How does a binder grip a surface that is greasy in one spot and charged all around it? This mostly helical site on an HxlR family transcriptional regulator sets a tryptophan and several leucines among acids and arginines. Covering nonpolar groups generally pays, but covering charges strips away water that something must replace.

The target sequence: MTRLRAQDTNVCGVTAAIAVIDGKWKTSLLWLLESGPHRPGELRRRLPGISEKVLTQALREMEADGLVDREVHDVVPPKTVYSLTAHGRELSELLGPLSDWGHRRLDRLTEAAAAS

The starting binder, a nanobody: QVQLVESGGGLVQAGGSLKVSCAASGRTLEYYNVAWFRQAPGKEREFVSGIDMFGITYYADSVKGRFTISRDNTKNTVSLQMDSLKPEDTAVYYCAARHGGTRLLRNPNKLNYWGQGTQVTVSS

Every structure and outcome here is a model's prediction, untested by experiment. Numbering is sequential along each chain, and all mutations are in the binder.

Initially, the binder's CDR1 loop meets the target around H103 and D107, CDR2 lies over W31, L32 and R46, and CDR3 spans from E34 to D107. Each mutant is built from and compared with the working design, the best so far.

What happens with F54E and T102M? The mutant ranks far lower. In CDR2, F54 rests against target S28, W31, L32, R46 and L47, while T102 in CDR3 hydrogen-bonds to target E34 and the W31 backbone. The mutant cannot be placed reliably, plausibly because glutamate brings charge to a largely nonpolar patch, though methionine may contribute.

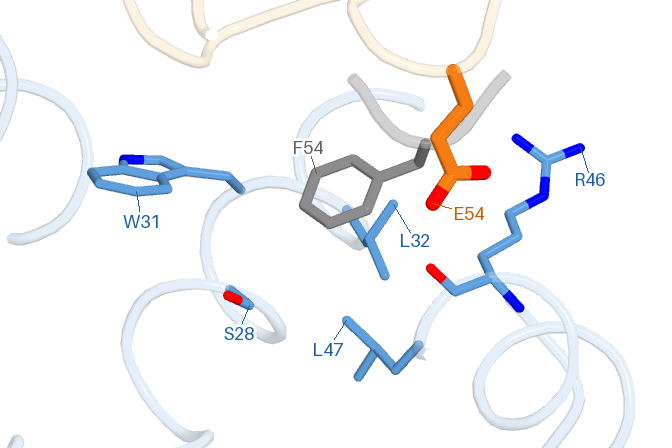
F54E beside target W31, L32 and L47, with the old side chain gray, the new one orange and target residues blue. Throughout, dashed lines are the polar contacts of just the one model drawn; the text counts only contacts that most of the models share.

How do G55Q, T102R and Y113I fare? Predicted binding is reduced. Binder position 55 loses its backbone hydrogen bond to target R46, position 113 loses its bond to target D107, and R102 trades threonine's bonds for packing against target S35. Neighboring R103 also loses its links to target E34 and E93. The thinner polar network probably explains the decline.

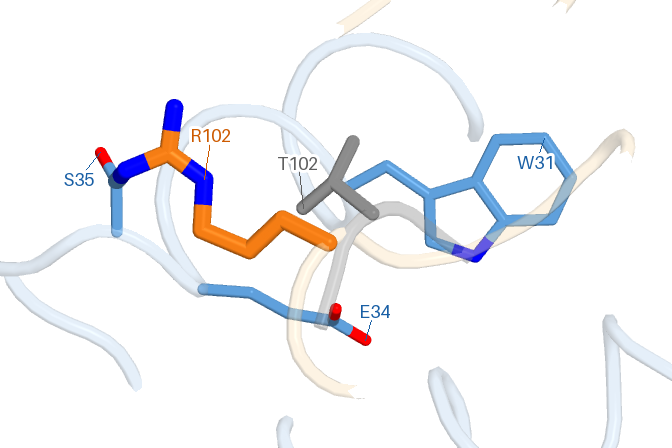
T102R with target W31, E34 and S35.

What about Y32W with R103N? Predicted binding is essentially unchanged, and neither is kept. Binder W32 still lies against target H103, without tyrosine's hydrogen bond. Binder N103 gives up the salt bridge to target E93 but escapes the like charge of target R89, and binder M53 gains contact with target W31. Gains and losses may cancel.

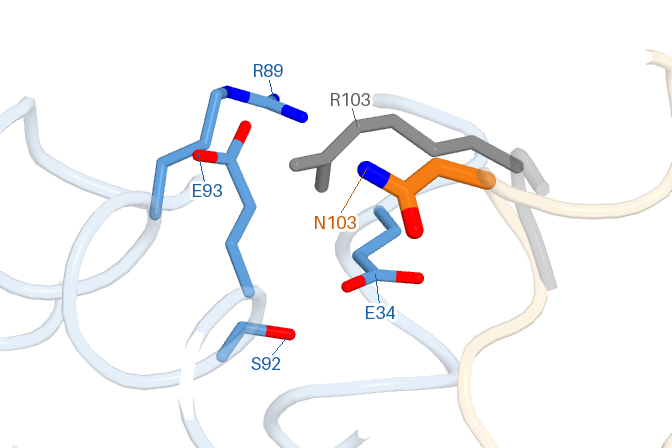
R103N among target E34, R89, S92 and E93.

Where do H99S and T102A, both in CDR3, leave the binder? It ranks higher and becomes the working design. Histidine lay across target S99, D100 and H103, bonding to S99; serine instead hydrogen-bonds to target D100 and the G96 backbone. Alanine retains only the backbone bond to target E34. Binder R27 and M53 gain packing against target H103 and W31, respectively, although R98 loses its salt bridge to target D100. Smaller side chains may let the loop settle better, but neither mutation can be credited alone.

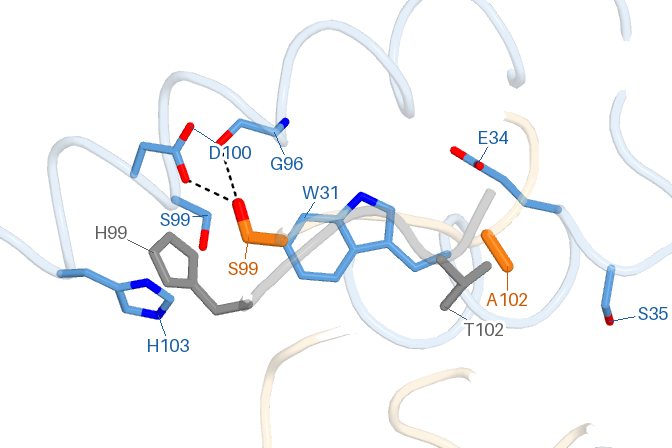
H99S and T102A with target E34, G96, D100 and nearby residues.

What comes of I56N and R103E? The predicted effect is strongly negative, with no dependable binding geometry. Binder I56 leans on target S35 and R46, and R103 now lies against target E34 and R89. Asparagine may pack less well, while glutamate could be repelled by target E34 and E93.

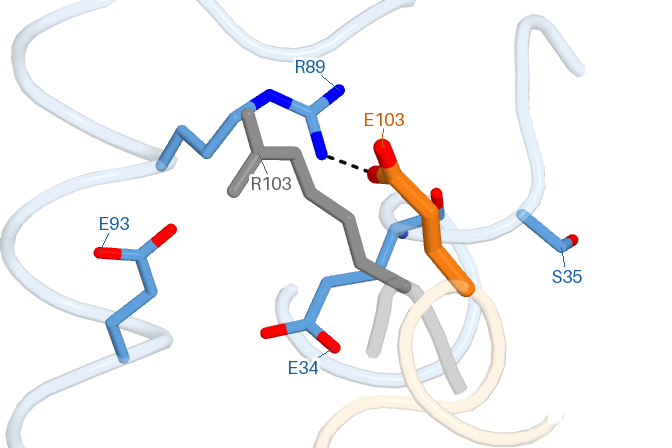
R103E near target E34, S35, R89 and E93.

And if G100W is paired with R103Y? This scores far below the working design. Binder G100 only grazes target W31 and G96, and R103 sits among charges. No trustworthy complex emerges, so crowding by the new rings is only a likely explanation.

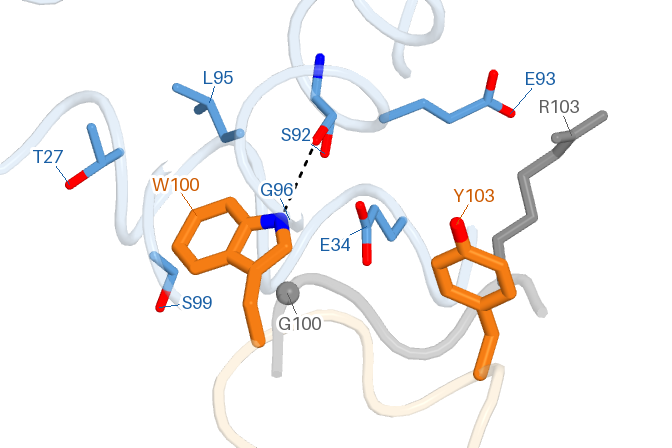
G100W and R103Y near target E34, E93, L95 and G96.

How does I56Q combine with R103N? Predicted binding is sharply reduced. Binder Q56 replaces packing against target S35 with hydrogen bonds to S35 and H38, still touching R46. Binder N103 loses the backbone bond to target E34 and hardly reaches the surface. R103N appeared in a neutral mutant earlier, so suspicion falls on losing the nonpolar isoleucine, although CDR3 has since changed.

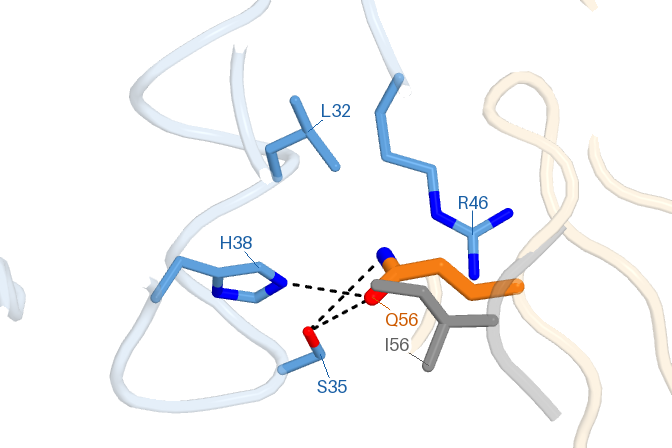
I56Q beside target L32, S35, H38 and R46.

What do Y58F and N112T do? The pair is computed to be favorable, and both are carried forward. In CDR2, tyrosine only brushes target S35, whereas phenylalanine settles against it. Binder position 112 skims target D100 before and after. Removing the hydroxyl may allow closer packing, but the mutations are not tested separately.

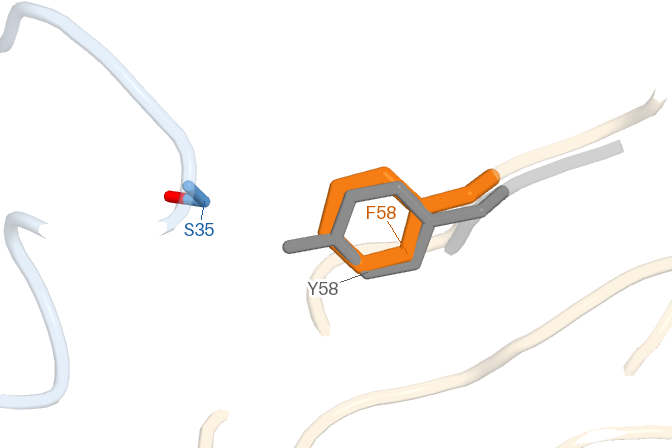
Y58F next to target S35.

How does CDR2 respond to F54Q and F58L? The mutant ranks far lower, and its placement is uncertain. It removes both the ring covering target W31, L32 and L47 and the ring against target S35. Glutamine is uncharged, yet probably still too polar for that greasy patch.

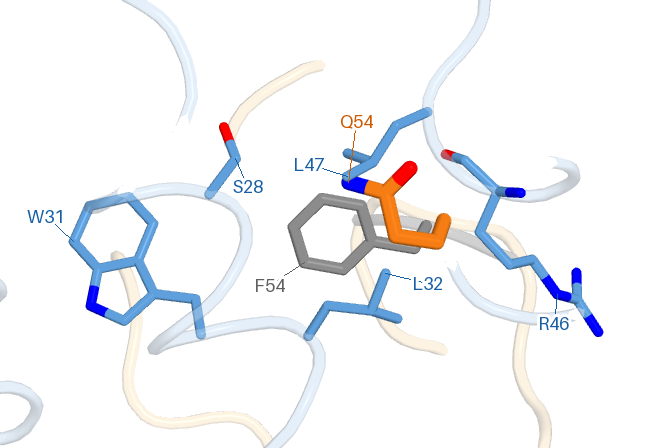
F54Q laid onto the earlier design's pose, with target W31, L32 and L47.

What follows from L29I, N33S and L104Y? Predicted binding is improved, and all three join the working design. Neither CDR1 position steadily touches the target, before or after. In CDR3, Y104 keeps leucine's packing against target E93 and adds a hydrogen bond, a natural pairing of hydroxyl and carboxylate. Target E34 gains a salt bridge from binder R98 and a backbone bond from G101, while binder Q1 loses its bond to target D107. Tyrosine is the visible candidate, but the CDR1 mutations could help indirectly.

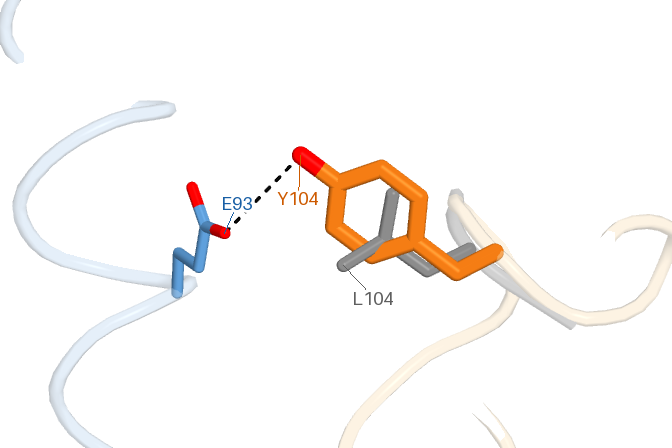
L104Y beside target E93.

What is the effect of D52L with F54E? It is computed to be strongly unfavorable. Binder D52 scarcely meets target S35, whereas F54 covers the nonpolar patch. With no reliable complex to inspect, charge on that patch is again the likelier culprit.

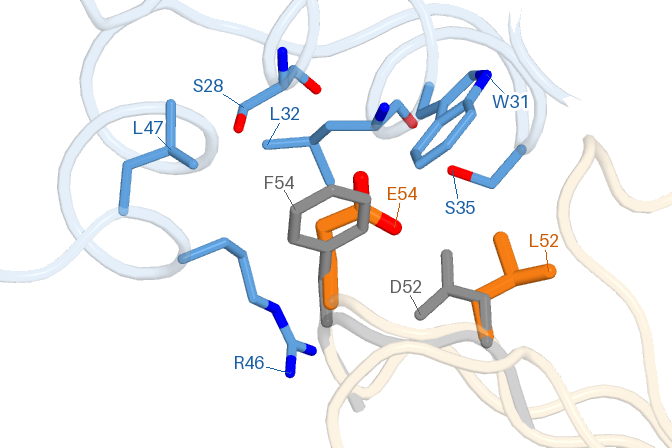
F54E and D52L laid onto the earlier design's pose, with target W31, L32, S35 and R46.

Where do D52S, F58S and G101Y land? Far below the working design, with no clear binding arrangement. Binder D52 contributes little direct contact, but F58 presses on target S35 and G101 bonds to target E34 through its backbone. Lost packing, or a ring where the main chain approaches closely, could be responsible.

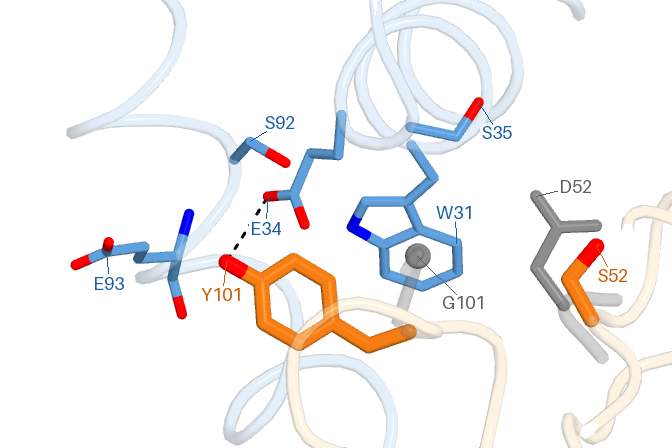
G101Y and D52S near target W31, E34, S35 and E93.

How about Y32V, G100R and G101Y together? Predicted binding is greatly reduced, and the new contacts cannot be trusted. Valine lacks the ring and hydroxyl with which binder Y32 can engage target H103. Replacing both CDR3 glycines may also crowd target W31 and E34 or distort the loop.

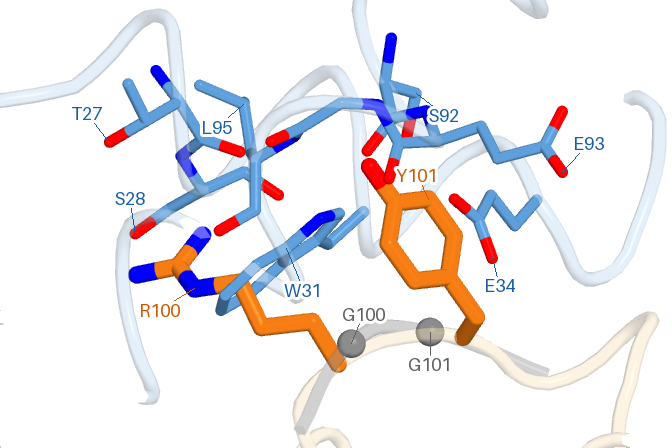
G101Y and G100R laid onto the earlier design's pose, with target W31, E34 and E93.

What do R27N and F54V bring? The mutant ranks far lower and finds no convincing fit. In CDR1, R27 lies along target H103 and forms a salt bridge with D107, which neutral asparagine cannot reproduce. Valine is nonpolar but may be too short to cover phenylalanine's patch.

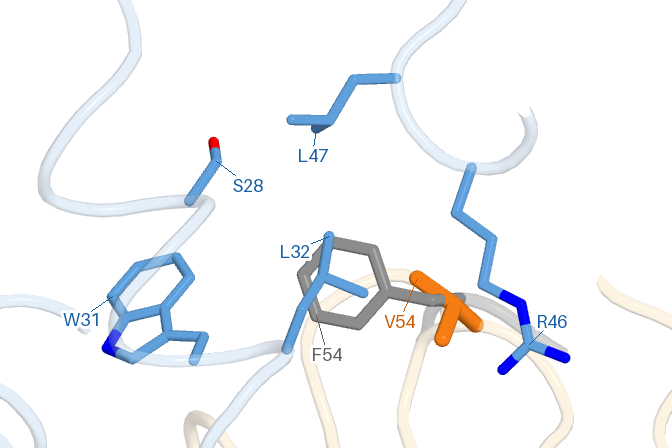
F54V with target S28, W31, L32, R46 and L47.

How does the binder take R27H and A102Y? The predicted effect is strongly negative. Histidine stays against target H103, but a hydrogen bond replaces the salt bridge to D107. Binder Y102 touches target E34 and S35 without alanine's backbone bond. Despite new hydrogen bonds elsewhere, binder R98 and Y113 lose their bonds to target E34 and D100, respectively. Lost charge and added bulk may both matter.

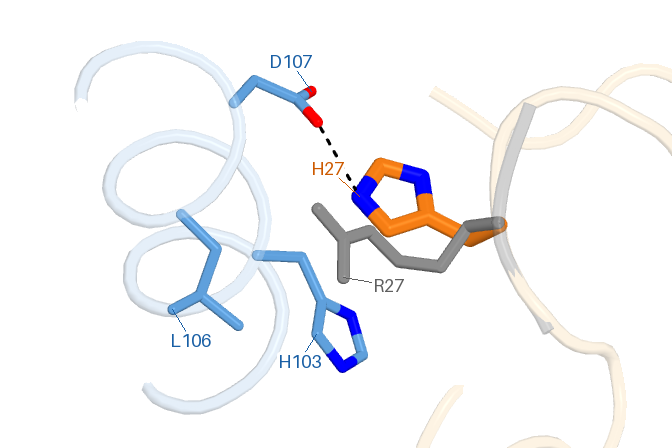
R27H beside target H103, L106 and D107.

And R27F with F54L? This scores far below the working design, with no settled geometry. Binder F27 has no charge to offer target D107, and leucine may match the patch around target W31 less well than a flat ring. Their effects cannot be separated.

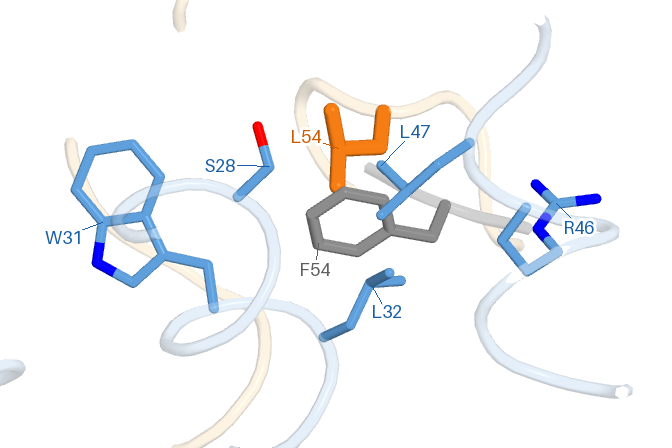
F54L with target S28, W31, L32, R46 and L47.

The best design carries L29I, N33S, Y58F, H99S, T102A, L104Y and N112T. It ranks far above the start, with a confidently predicted interface.

Its sequence: QVQLVESGGGLVQAGGSLKVSCAASGRTIEYYSVAWFRQAPGKEREFVSGIDMFGITFYADSVKGRFTISRDNTKNTVSLQMDSLKPEDTAVYYCAARSGGARYLRNPNKLTYWGQGTQVTVSS

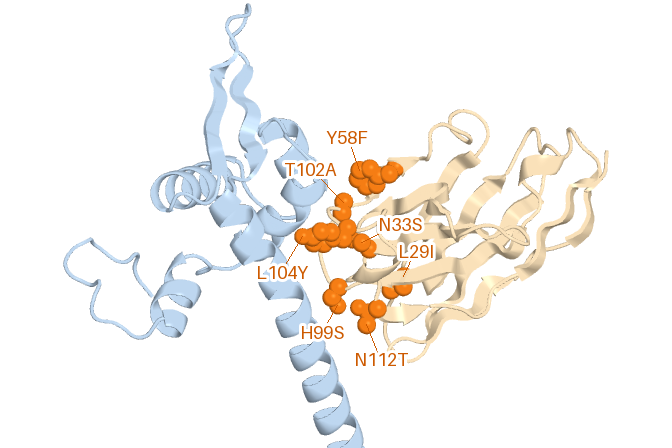
The final complex, with the target pale blue, the binder pale orange and side chains that differ from the start as orange spheres.

What does this target want? Because every mutant combines changes, the lessons for single positions are inferences. The predictions favor a nonpolar CDR2: F54 over target W31, L32 and L47, supported by M53, I56 and F58. In CDR3 they favor small residues, with S99 bonding to target D100, glycine at 100, and the backbones of G101, A102 and R103 meeting target E34.

Around that center, they favor partners for the target's acids: binder R27 for D107, R98 for E34, Y104 for E93 and Y113 for D100, with the ring of binder Y32 against target H103. They argue against replacing the binder's F54, making position 56 polar, removing the charge at 27, placing an acid at 103, or adding bulk at 100 through 102.